# Designing a nanobody against an acyl-CoA thioesterase

The target is an acyl-CoA thioesterase from Ignavibacteria.

Target sequence: MYKSKRKINFYDCDPAGILFYAKIYELCHSAYEEMIQSFDLKEDYWSNEDYIVPIIHSEATYHKPFVYNSFAVIELAVESISSSAFKLAYACKNENGNLCVEVKTTHVFVDKKTWKKKQIKDDVRAGLFHHINK

Starting nanobody, numbered sequentially along the chain: EVQLVESGGGLVQPGGSLRLSCAASGFTGKIDDMAWYRQAPGKGRELVAGISSGGSTKYADSVKGRFTISRDNAKNTLYLQMNSLRPEDTAVYYCAALVYPPGYDEYSAHWGQGTLVTVSS

In silico complex, binder last:
């Protein structure tokens, strides 16, 4: 499991001072970028000549609001790994440890030359394994 | 089903050595990645070292140069040689494996019960 903490800024919120629903994906993606950085990959995961990793599905479930000038604690786990795809689960909690938003995303490795599914690179798979949900 | 059984834990003085073993059984398909994790009392579980089936290794910065991970693929056994042990290495050490079963395109992750390592003078 990877853990990240993010401030809810004024500009992230609607007029009622509540996190705009779509902003949760930006917060989660920042946690995903941090987790990938922790793998210490030799290639640039986000920009290389071999593969891309598009998101093909995303969903969010909203239980409690995040309010202006508070913090979100994002707990990121790898839910599953297949030969060419992996799923991420985000538990977005407030400072009291209450679950506010759940996010799930599906990621697929695609060959940059052929645009076909390809096997997850061994170093990426090893990194994902370290954060797999138990 | 899949079982991972750790052994070799115990009490050792600072500067000492221990060798942990983990025997894997009860699986079908292939074990790809294996790893050692540790959990100190009141702390989260952390990666110590990982090894792929091809022998590629990764170490936590806190153990580099002191610990060596290895595996015997014929025996499906994982090892951790721990040298120059320090009190901060005190933890329960867990073996973990990522298994790719035949005929099902999803890895499964498995953990052992753990073996206690205590480094104390």
């Amino acid at each position: 499991m990877y853990k990240s903490k993010r401030k809810i800024n004024f500009y992230d919120c609607d007029p009622a001072g509540i996190l705009f629903y779509a902003k949760i994906y930006e917060l989660c993606h920042s946690a995903y970028e941090e987790m990938i950085q922790s793998f210490d990959l030799k290639e640039d995961y986000w920009s290389n000549e071999d593969y891309i990793v598009p998101i093909i599905h995303s969903e969010a479930t909203y239980h409690k609001p995040f309010v202006y000038n508070s913090f979100a604690v994002i707990e990121l786990a790898v839910e599953s790994i297949s030969s060419s795809a992996f799923k991420l689960a985000y538990a977005c909690k407030n400072e009291n440890g209450n679950l506010c938003v759940e996010v799930k995303t599906t990621h697929v490795f695609v060959d940059k030359k052929t645009w076909k599914k390809k096997q997850i690179k061994d170093d990426v798979r090893a990194g994902l394994f370290h954060h797999i949900n138990k | 089903e899949v079982q991972l059984v750790e052994s070799g834990g115990g009490l050792v003085q600072p500067g000492g050595s221990l060798r942990l073993s983990c025997a894997a059984s009860g699986f079908t398909g292939k074990i790809d990645d294996m790893a050692w994790y540790r959990q100190a009392p009141g702390k989260g579980r952390e990666l110590v070292a990982g090894i792929s089936s091809g022998g590629s290794t990764k170490y936590a910065d806190s153990v580099k140069g002191r610990f060596t991970i290895s595996r015997d693929n014929a025996k499906n056994t994982l090892y951790l040689q721990m040298n120059s042990l320090r009190p901060e290495d005190t933890a329960v050490y867990y073996c973990a494996a990522l298994v790719y079963p035949p005929g099902y395109d999803e890895y499964s992750a498995h953990w052992g019960q753990g073996t206690l390592v205590t480094v104390s003078s």

All structures and binding outcomes here come from computer predictions rather than lab measurements.

## The binder's CDR3 and CDR1 loops

Q: What happens on changing the binder's tyrosine 107 to tryptophan, in CDR3?

A: Predicted affinity decreases sharply relative to the starting design, our baseline. Tyr107 makes a backbone-to-backbone hydrogen bond with the target's Ile81 and rests against Ile81, Ser82 and Arg125. With tryptophan, the nanobody cannot be placed reliably on the target, so its new contacts are unknown. The larger ring may not fit.

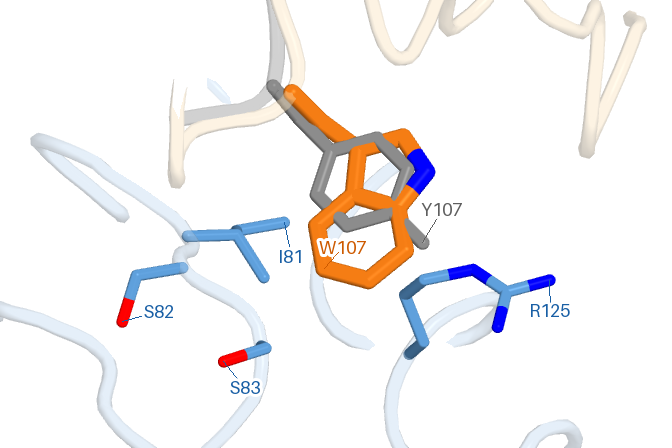
Tyrosine 107 to tryptophan, with the old side chain in gray, the new one in orange, and target residues Ile81, Ser82, Ser83 and Arg125 in blue. In every panel, a dashed line is a polar contact in that particular model; the discussion ignores those that don't recur across predictions.

Q: How about aspartate 105 to tyrosine, in the same loop?

A: This variant is a much poorer predicted binder. Asp105 touches the target's Ser82 and hydrogen bonds to both the backbone and side chain of Ser83. A compact carboxylate suits such closely spaced donors. Tyrosine probably cannot reach both, and its complex is uncertain.

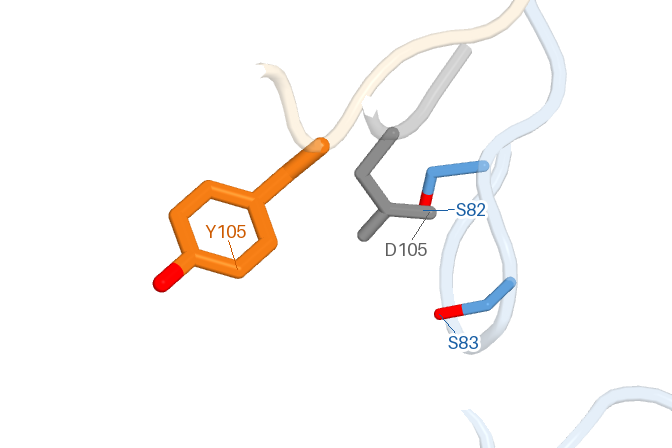
Aspartate 105 to tyrosine, beside target Ser82 and Ser83.

Q: What does alanine 35 to methionine do in CDR1?

A: Computed binding goes down steeply. Ala35 only grazes the target's Phe129 and His130, and methionine yields no dependable bound structure. A light contact need not mean spare room: the longer side chain may crowd the target helix.

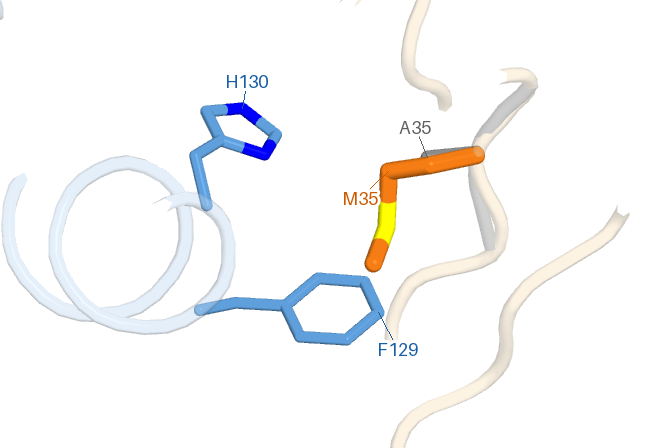
Alanine 35 to methionine, overlaid on the earlier pose, with target Phe129 and His130.

Q: Back in CDR3, what about aspartate 105 to glutamate?

A: The change is expected to hurt badly. Glutamate keeps the charge and adds just one methylene, yet the binding arrangement becomes uncertain. The hydrogen bonds to target Ser83 seem to depend on exactly where the carboxylate sits.

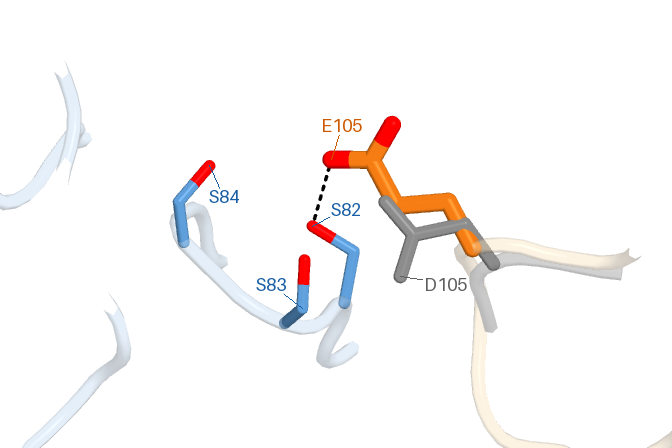
Aspartate 105 to glutamate, near target Ser82, Ser83 and Ser84.

## Facing the target's Arg125 and Ile81 to Ser83

Q: How does the design respond to changing leucine 98 to glutamate, in CDR3?

A: It becomes a far poorer predicted binder, with no trustworthy placement. Leu98 lies against the target's Arg125 and Phe129. Glutamate could in principle pair with the arginine, but it probably gives up a close hydrophobic fit and buries a charge beside the aromatic ring.

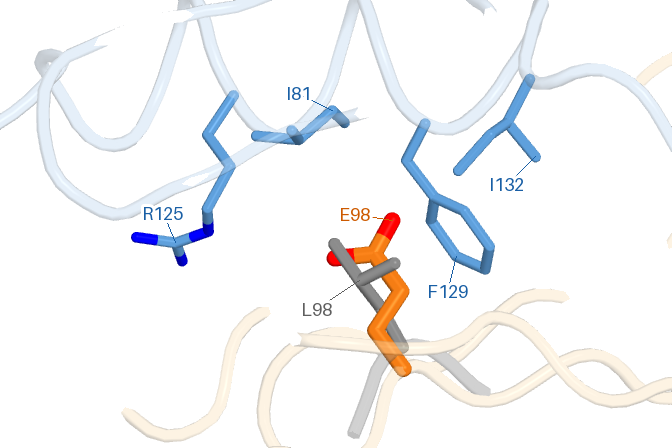
Leucine 98 to glutamate, overlaid on the earlier pose, with target Ile81, Arg125, Phe129 and Ile132.

Q: What follows from changing aspartate 33 to proline, in CDR1?

A: Predicted affinity is about the same, and the baseline keeps aspartate. Proline loses the salt bridge to target Arg125 but still meets Ala126 and Phe129. Elsewhere, binder Tyr107 gains a hydrogen bond to Arg125, binder Asp32 leaves that arginine and sits near the target's like-charged Asp122, and binder Trp111 loses touch with target Ile132. These shifts may offset one another, or the salt bridge may contribute little.

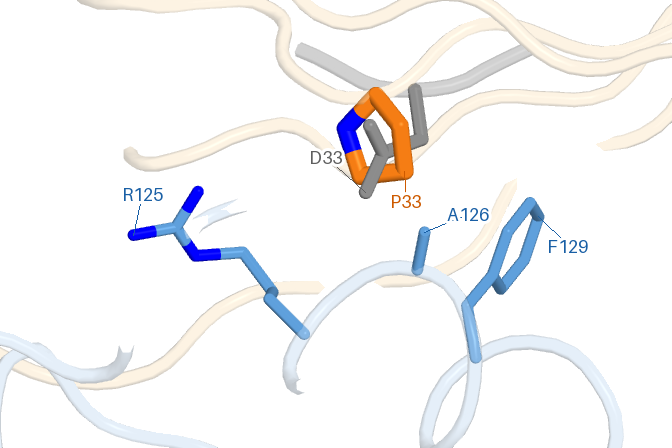
Aspartate 33 to proline, with target Arg125, Ala126 and Phe129.

Q: What is the effect of tyrosine 107 to phenylalanine?

A: This is predicted to weaken binding greatly. The ring that meets target Ile81, Ser82 and Arg125 remains, but no convincing complex emerges. That suggests the hydroxyl matters, although the baseline contacts do not show why, since the hydrogen bond to Ile81 uses the backbone.

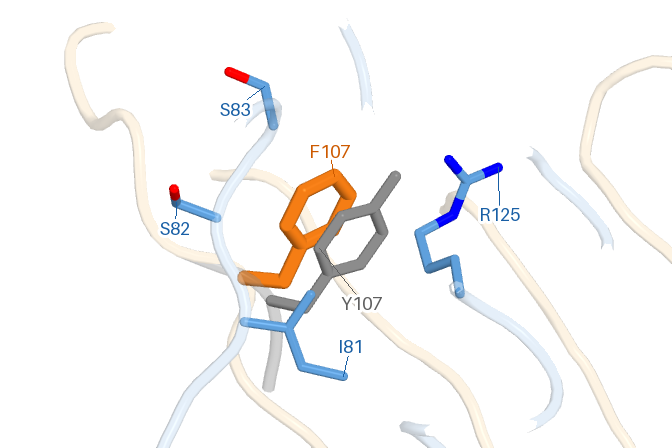
Tyrosine 107 to phenylalanine, among target Ile81, Ser82, Ser83 and Arg125.

Q: And aspartate 105 to serine?

A: Predicted affinity decreases a great deal, and the nanobody's position is unresolved. Serine can form hydrogen bonds, but its short, neutral side chain probably cannot reproduce aspartate's hold on target Ser83.

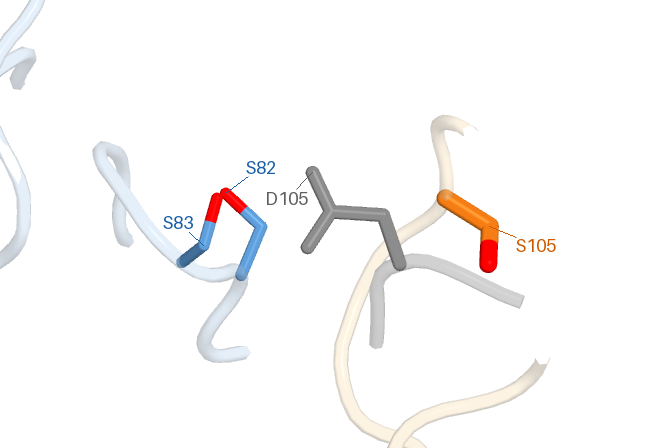
Aspartate 105 to serine, next to target Ser82 and Ser83.

Q: How does tyrosine 107 to valine fare?

A: Computed binding goes far down, leaving no reliable contacts to inspect. Valine is short and branches close to the backbone, so it is unlikely to span the space between target Ile81 and Arg125 as tyrosine does.

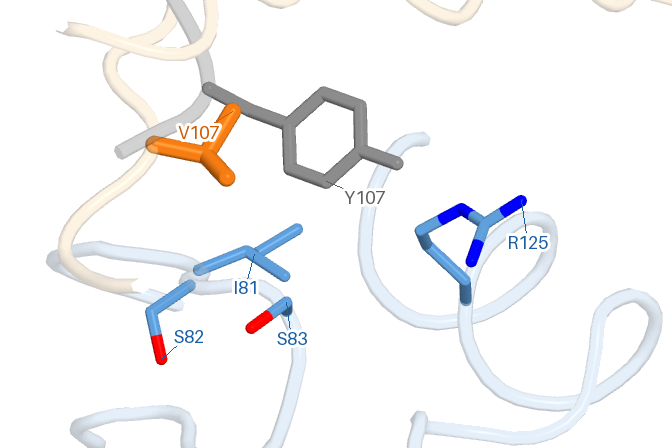
Tyrosine 107 to valine, with target Ile81, Ser82, Ser83 and Arg125.

Q: What about leucine 98 to valine?

A: This is expected to hurt severely. Valine is still hydrophobic, but the modelled complex is doubtful. Being a carbon shorter, it may fall short of the surface that leucine covers on target Arg125 and Phe129.

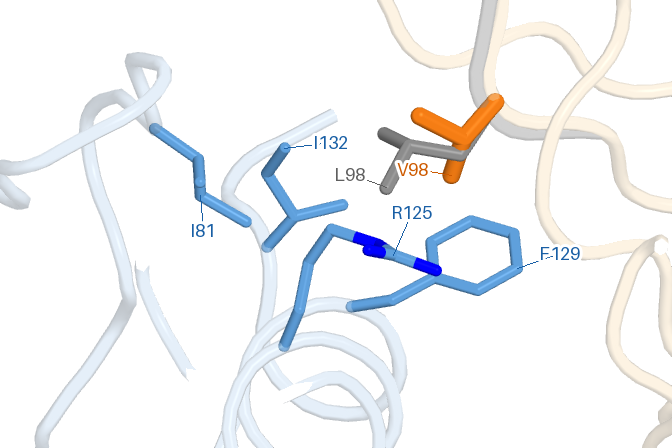
Leucine 98 to valine, superimposed on the earlier pose, with target Ile81, Arg125, Phe129 and Ile132.

Q: At the same position, what does leucine 98 to lysine do?

A: Predicted affinity decreases steeply, again without a clear binding arrangement. Lysine has length but lacks leucine's branched, nonpolar tip for contact with target Phe129. It would also bring a positive charge close to Arg125.

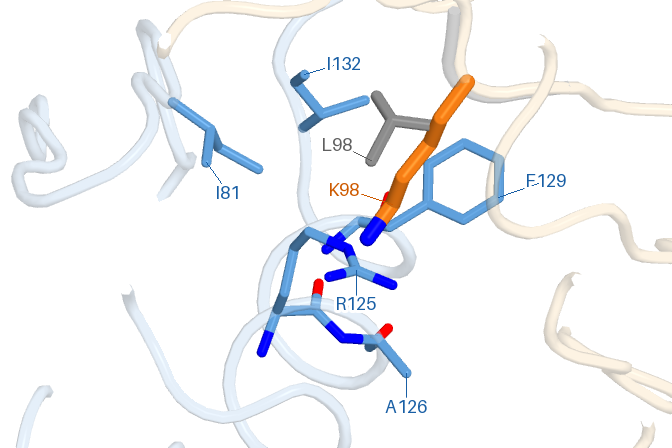
Leucine 98 to lysine, overlaid on the earlier pose, with target Ile81, Arg125, Ala126, Phe129 and Ile132.

Q: What comes of changing tyrosine 107 to arginine?

A: The result is a much poorer predicted binder whose contacts cannot be read reliably. A flexible, positive side chain is probably a bad substitute for a ring that lies against the target's own Arg125.

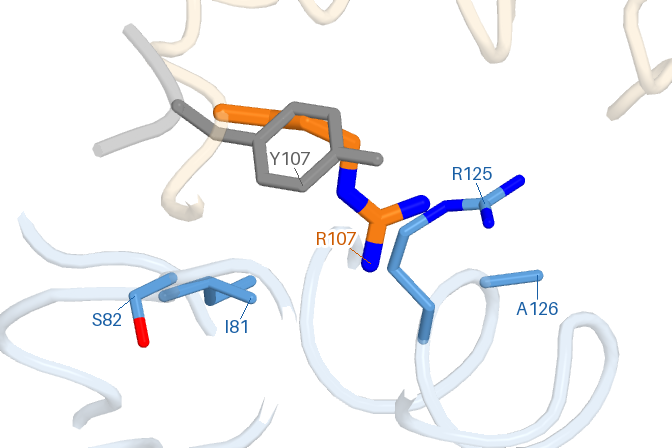
Tyrosine 107 to arginine, superimposed on the earlier pose, with target Ile81, Ser82, Arg125 and Ala126.

Q: And tyrosine 107 to glutamine?

A: The change is predicted to weaken binding sharply, and the complex is again uncertain. Glutamine offers a polar tip without a ring to set against target Ile81, Ser82 and Arg125. Taken together, the variants here suggest a need for tyrosine's particular combination of size, ring and hydroxyl.

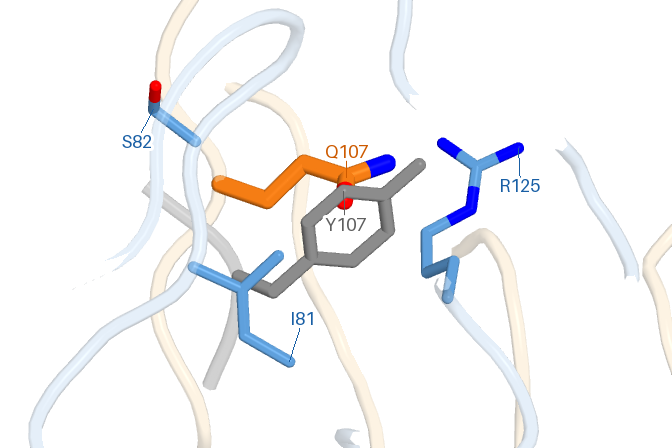
Tyrosine 107 to glutamine, beside target Ile81, Ser82 and Arg125.

## Along the target helix from Asp122 to Phe129

Q: What happens on changing serine 52 to glutamine, in CDR2?

A: Predicted affinity increases, and this variant becomes the baseline. Ser52 has no consistent contact with the target, whereas Gln52 lies against target Asp122 and hydrogen bonds to its backbone. The longer side chain appears to bridge a gap that serine cannot, which seems to outweigh a lost contact between binder Asp33 and target Ala126.

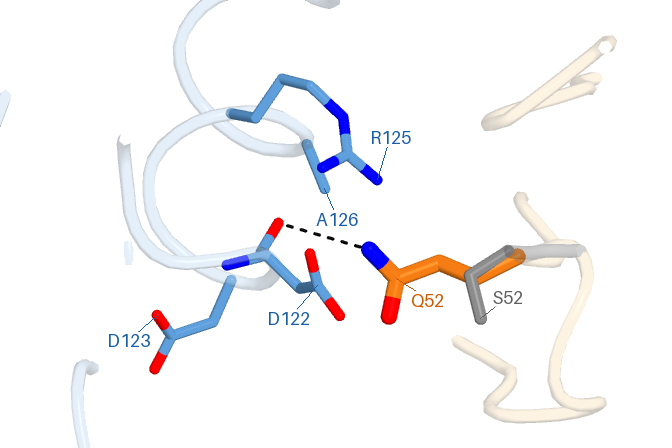
Serine 52 to glutamine, with target Asp122, Asp123, Arg125 and Ala126.

Q: With Gln52 in place, what does serine 56 to arginine do in the same loop?

A: Computed binding is essentially unchanged, so the baseline keeps serine. Ser56 makes no lasting target contact, while Arg56 reaches target Asp123, and binder Gln52 also picks up target Ala126. Despite the opposite charges, no salt bridge appears. The added contact may be too loose to repay the cost of restraining a flexible arginine.

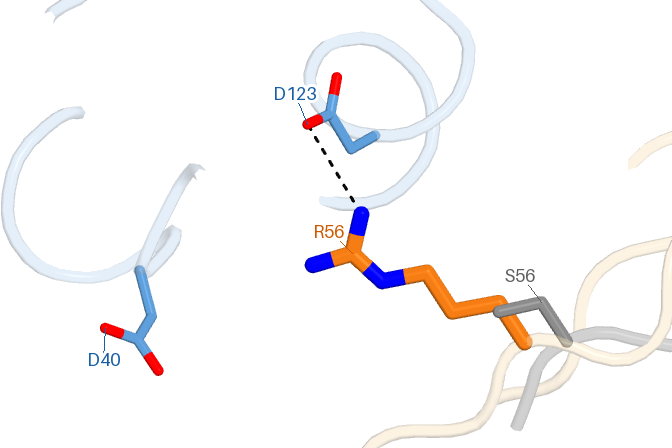
Serine 56 to arginine, near target Asp40 and Asp123.

Q: In CDR3, how does leucine 98 to isoleucine compare?

A: It is a far poorer predicted binder than the baseline, with no dependable placement. Isoleucine has the same atoms as leucine but branches nearer the backbone. The fit against target Arg125 and Phe129 therefore seems to depend on shape as well as hydrophobicity.

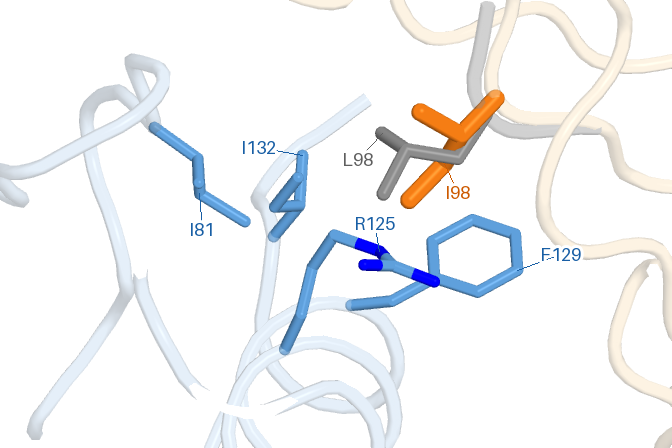
Leucine 98 to isoleucine, overlaid on the earlier pose, with target Ile81, Arg125, Phe129 and Ile132.

Q: What about glutamine 52 to lysine?

A: Computed binding goes down sharply, and the bound structure becomes unclear. Lysine might look like a natural partner for target Asp122, but glutamine's hydrogen bond is to that residue's backbone. A neutral amide may suit that geometry better, especially with the target's positive Arg125 nearby. Gln52 stays.

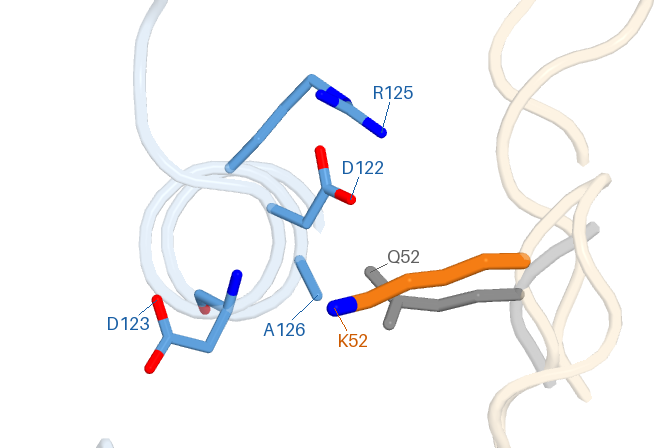
Glutamine 52 to lysine, among target Asp122, Asp123, Arg125 and Ala126.

Q: What is the effect of aspartate 32 to threonine, in CDR1?

A: This is predicted to strengthen binding, and the change is kept. Asp32 rests against target Arg125, while Thr32 only brushes it, so the contacts do not explain the gain. One possibility is that it helps to remove a negative charge from the neighborhood of target Asp122.

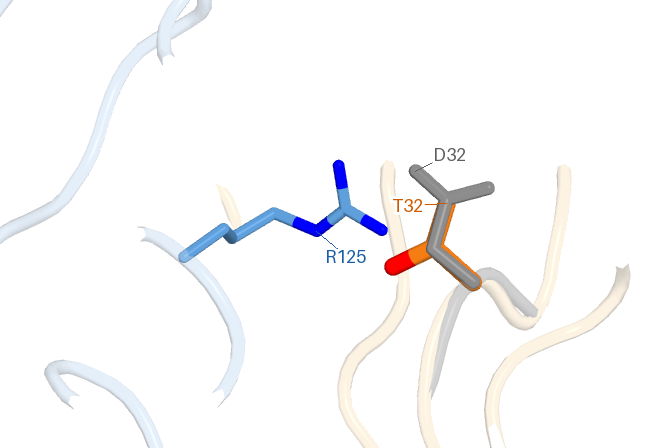
Aspartate 32 to threonine, beside target Arg125.

## The whole interface

The best design carries two changes, serine 52 to glutamine and aspartate 32 to threonine. It is a far better predicted binder than the starting nanobody, and its interface is modelled with confidence.

Final sequence: EVQLVESGGGLVQPGGSLRLSCAASGFTGKITDMAWYRQAPGKGRELVAGIQSGGSTKYADSVKGRFTISRDNAKNTLYLQMNSLRPEDTAVYYCAALVYPPGYDEYSAHWGQGTLVTVSS

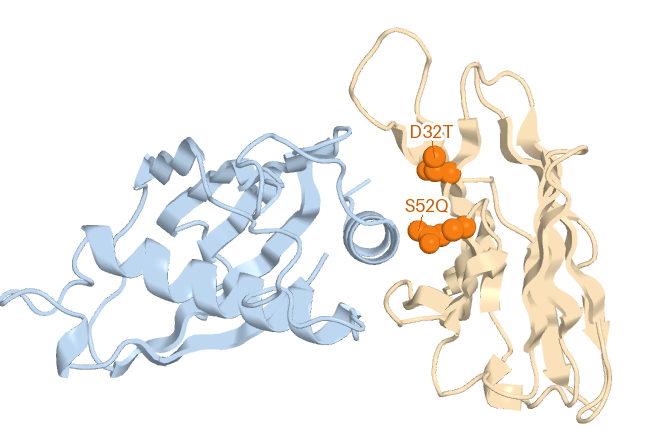
The final complex, with the target in pale blue, the binder in pale orange and the side chains that differ from the start as orange spheres.

Against this target, the predictions favor a precisely fitted CDR3. They call for leucine at binder position 98 against target Arg125 and Phe129, aspartate at 105 to hydrogen bond with target Ser83, and tyrosine at 107 between target Ile81, Ser82 and Arg125. Every replacement tried at these positions greatly lowers predicted affinity, including close relatives such as isoleucine, glutamate and phenylalanine, respectively.

Around that core, the binder's framework residues Tyr37 and Leu47 meet target His130, and Trp111 meets target Lys134. In CDR3, Ala96, Glu106 and Ala109 touch the target's Phe129, Ser80 and Ile132, respectively. None of these binder positions is varied, so their preferences remain open.

The predicted gains lie in CDR1 and CDR2: a neutral glutamine at 52 that reaches the backbone of target Asp122, and threonine in place of aspartate at 32. Position 33 accepts aspartate or proline, and 56 accepts serine or arginine. The predictions argue against methionine's bulk at 35, lysine at 52 and either charge at 98. Overall, they favor side chains with suitable length, shape and hydrogen bonding over ones that merely carry the opposite charge to a nearby target residue.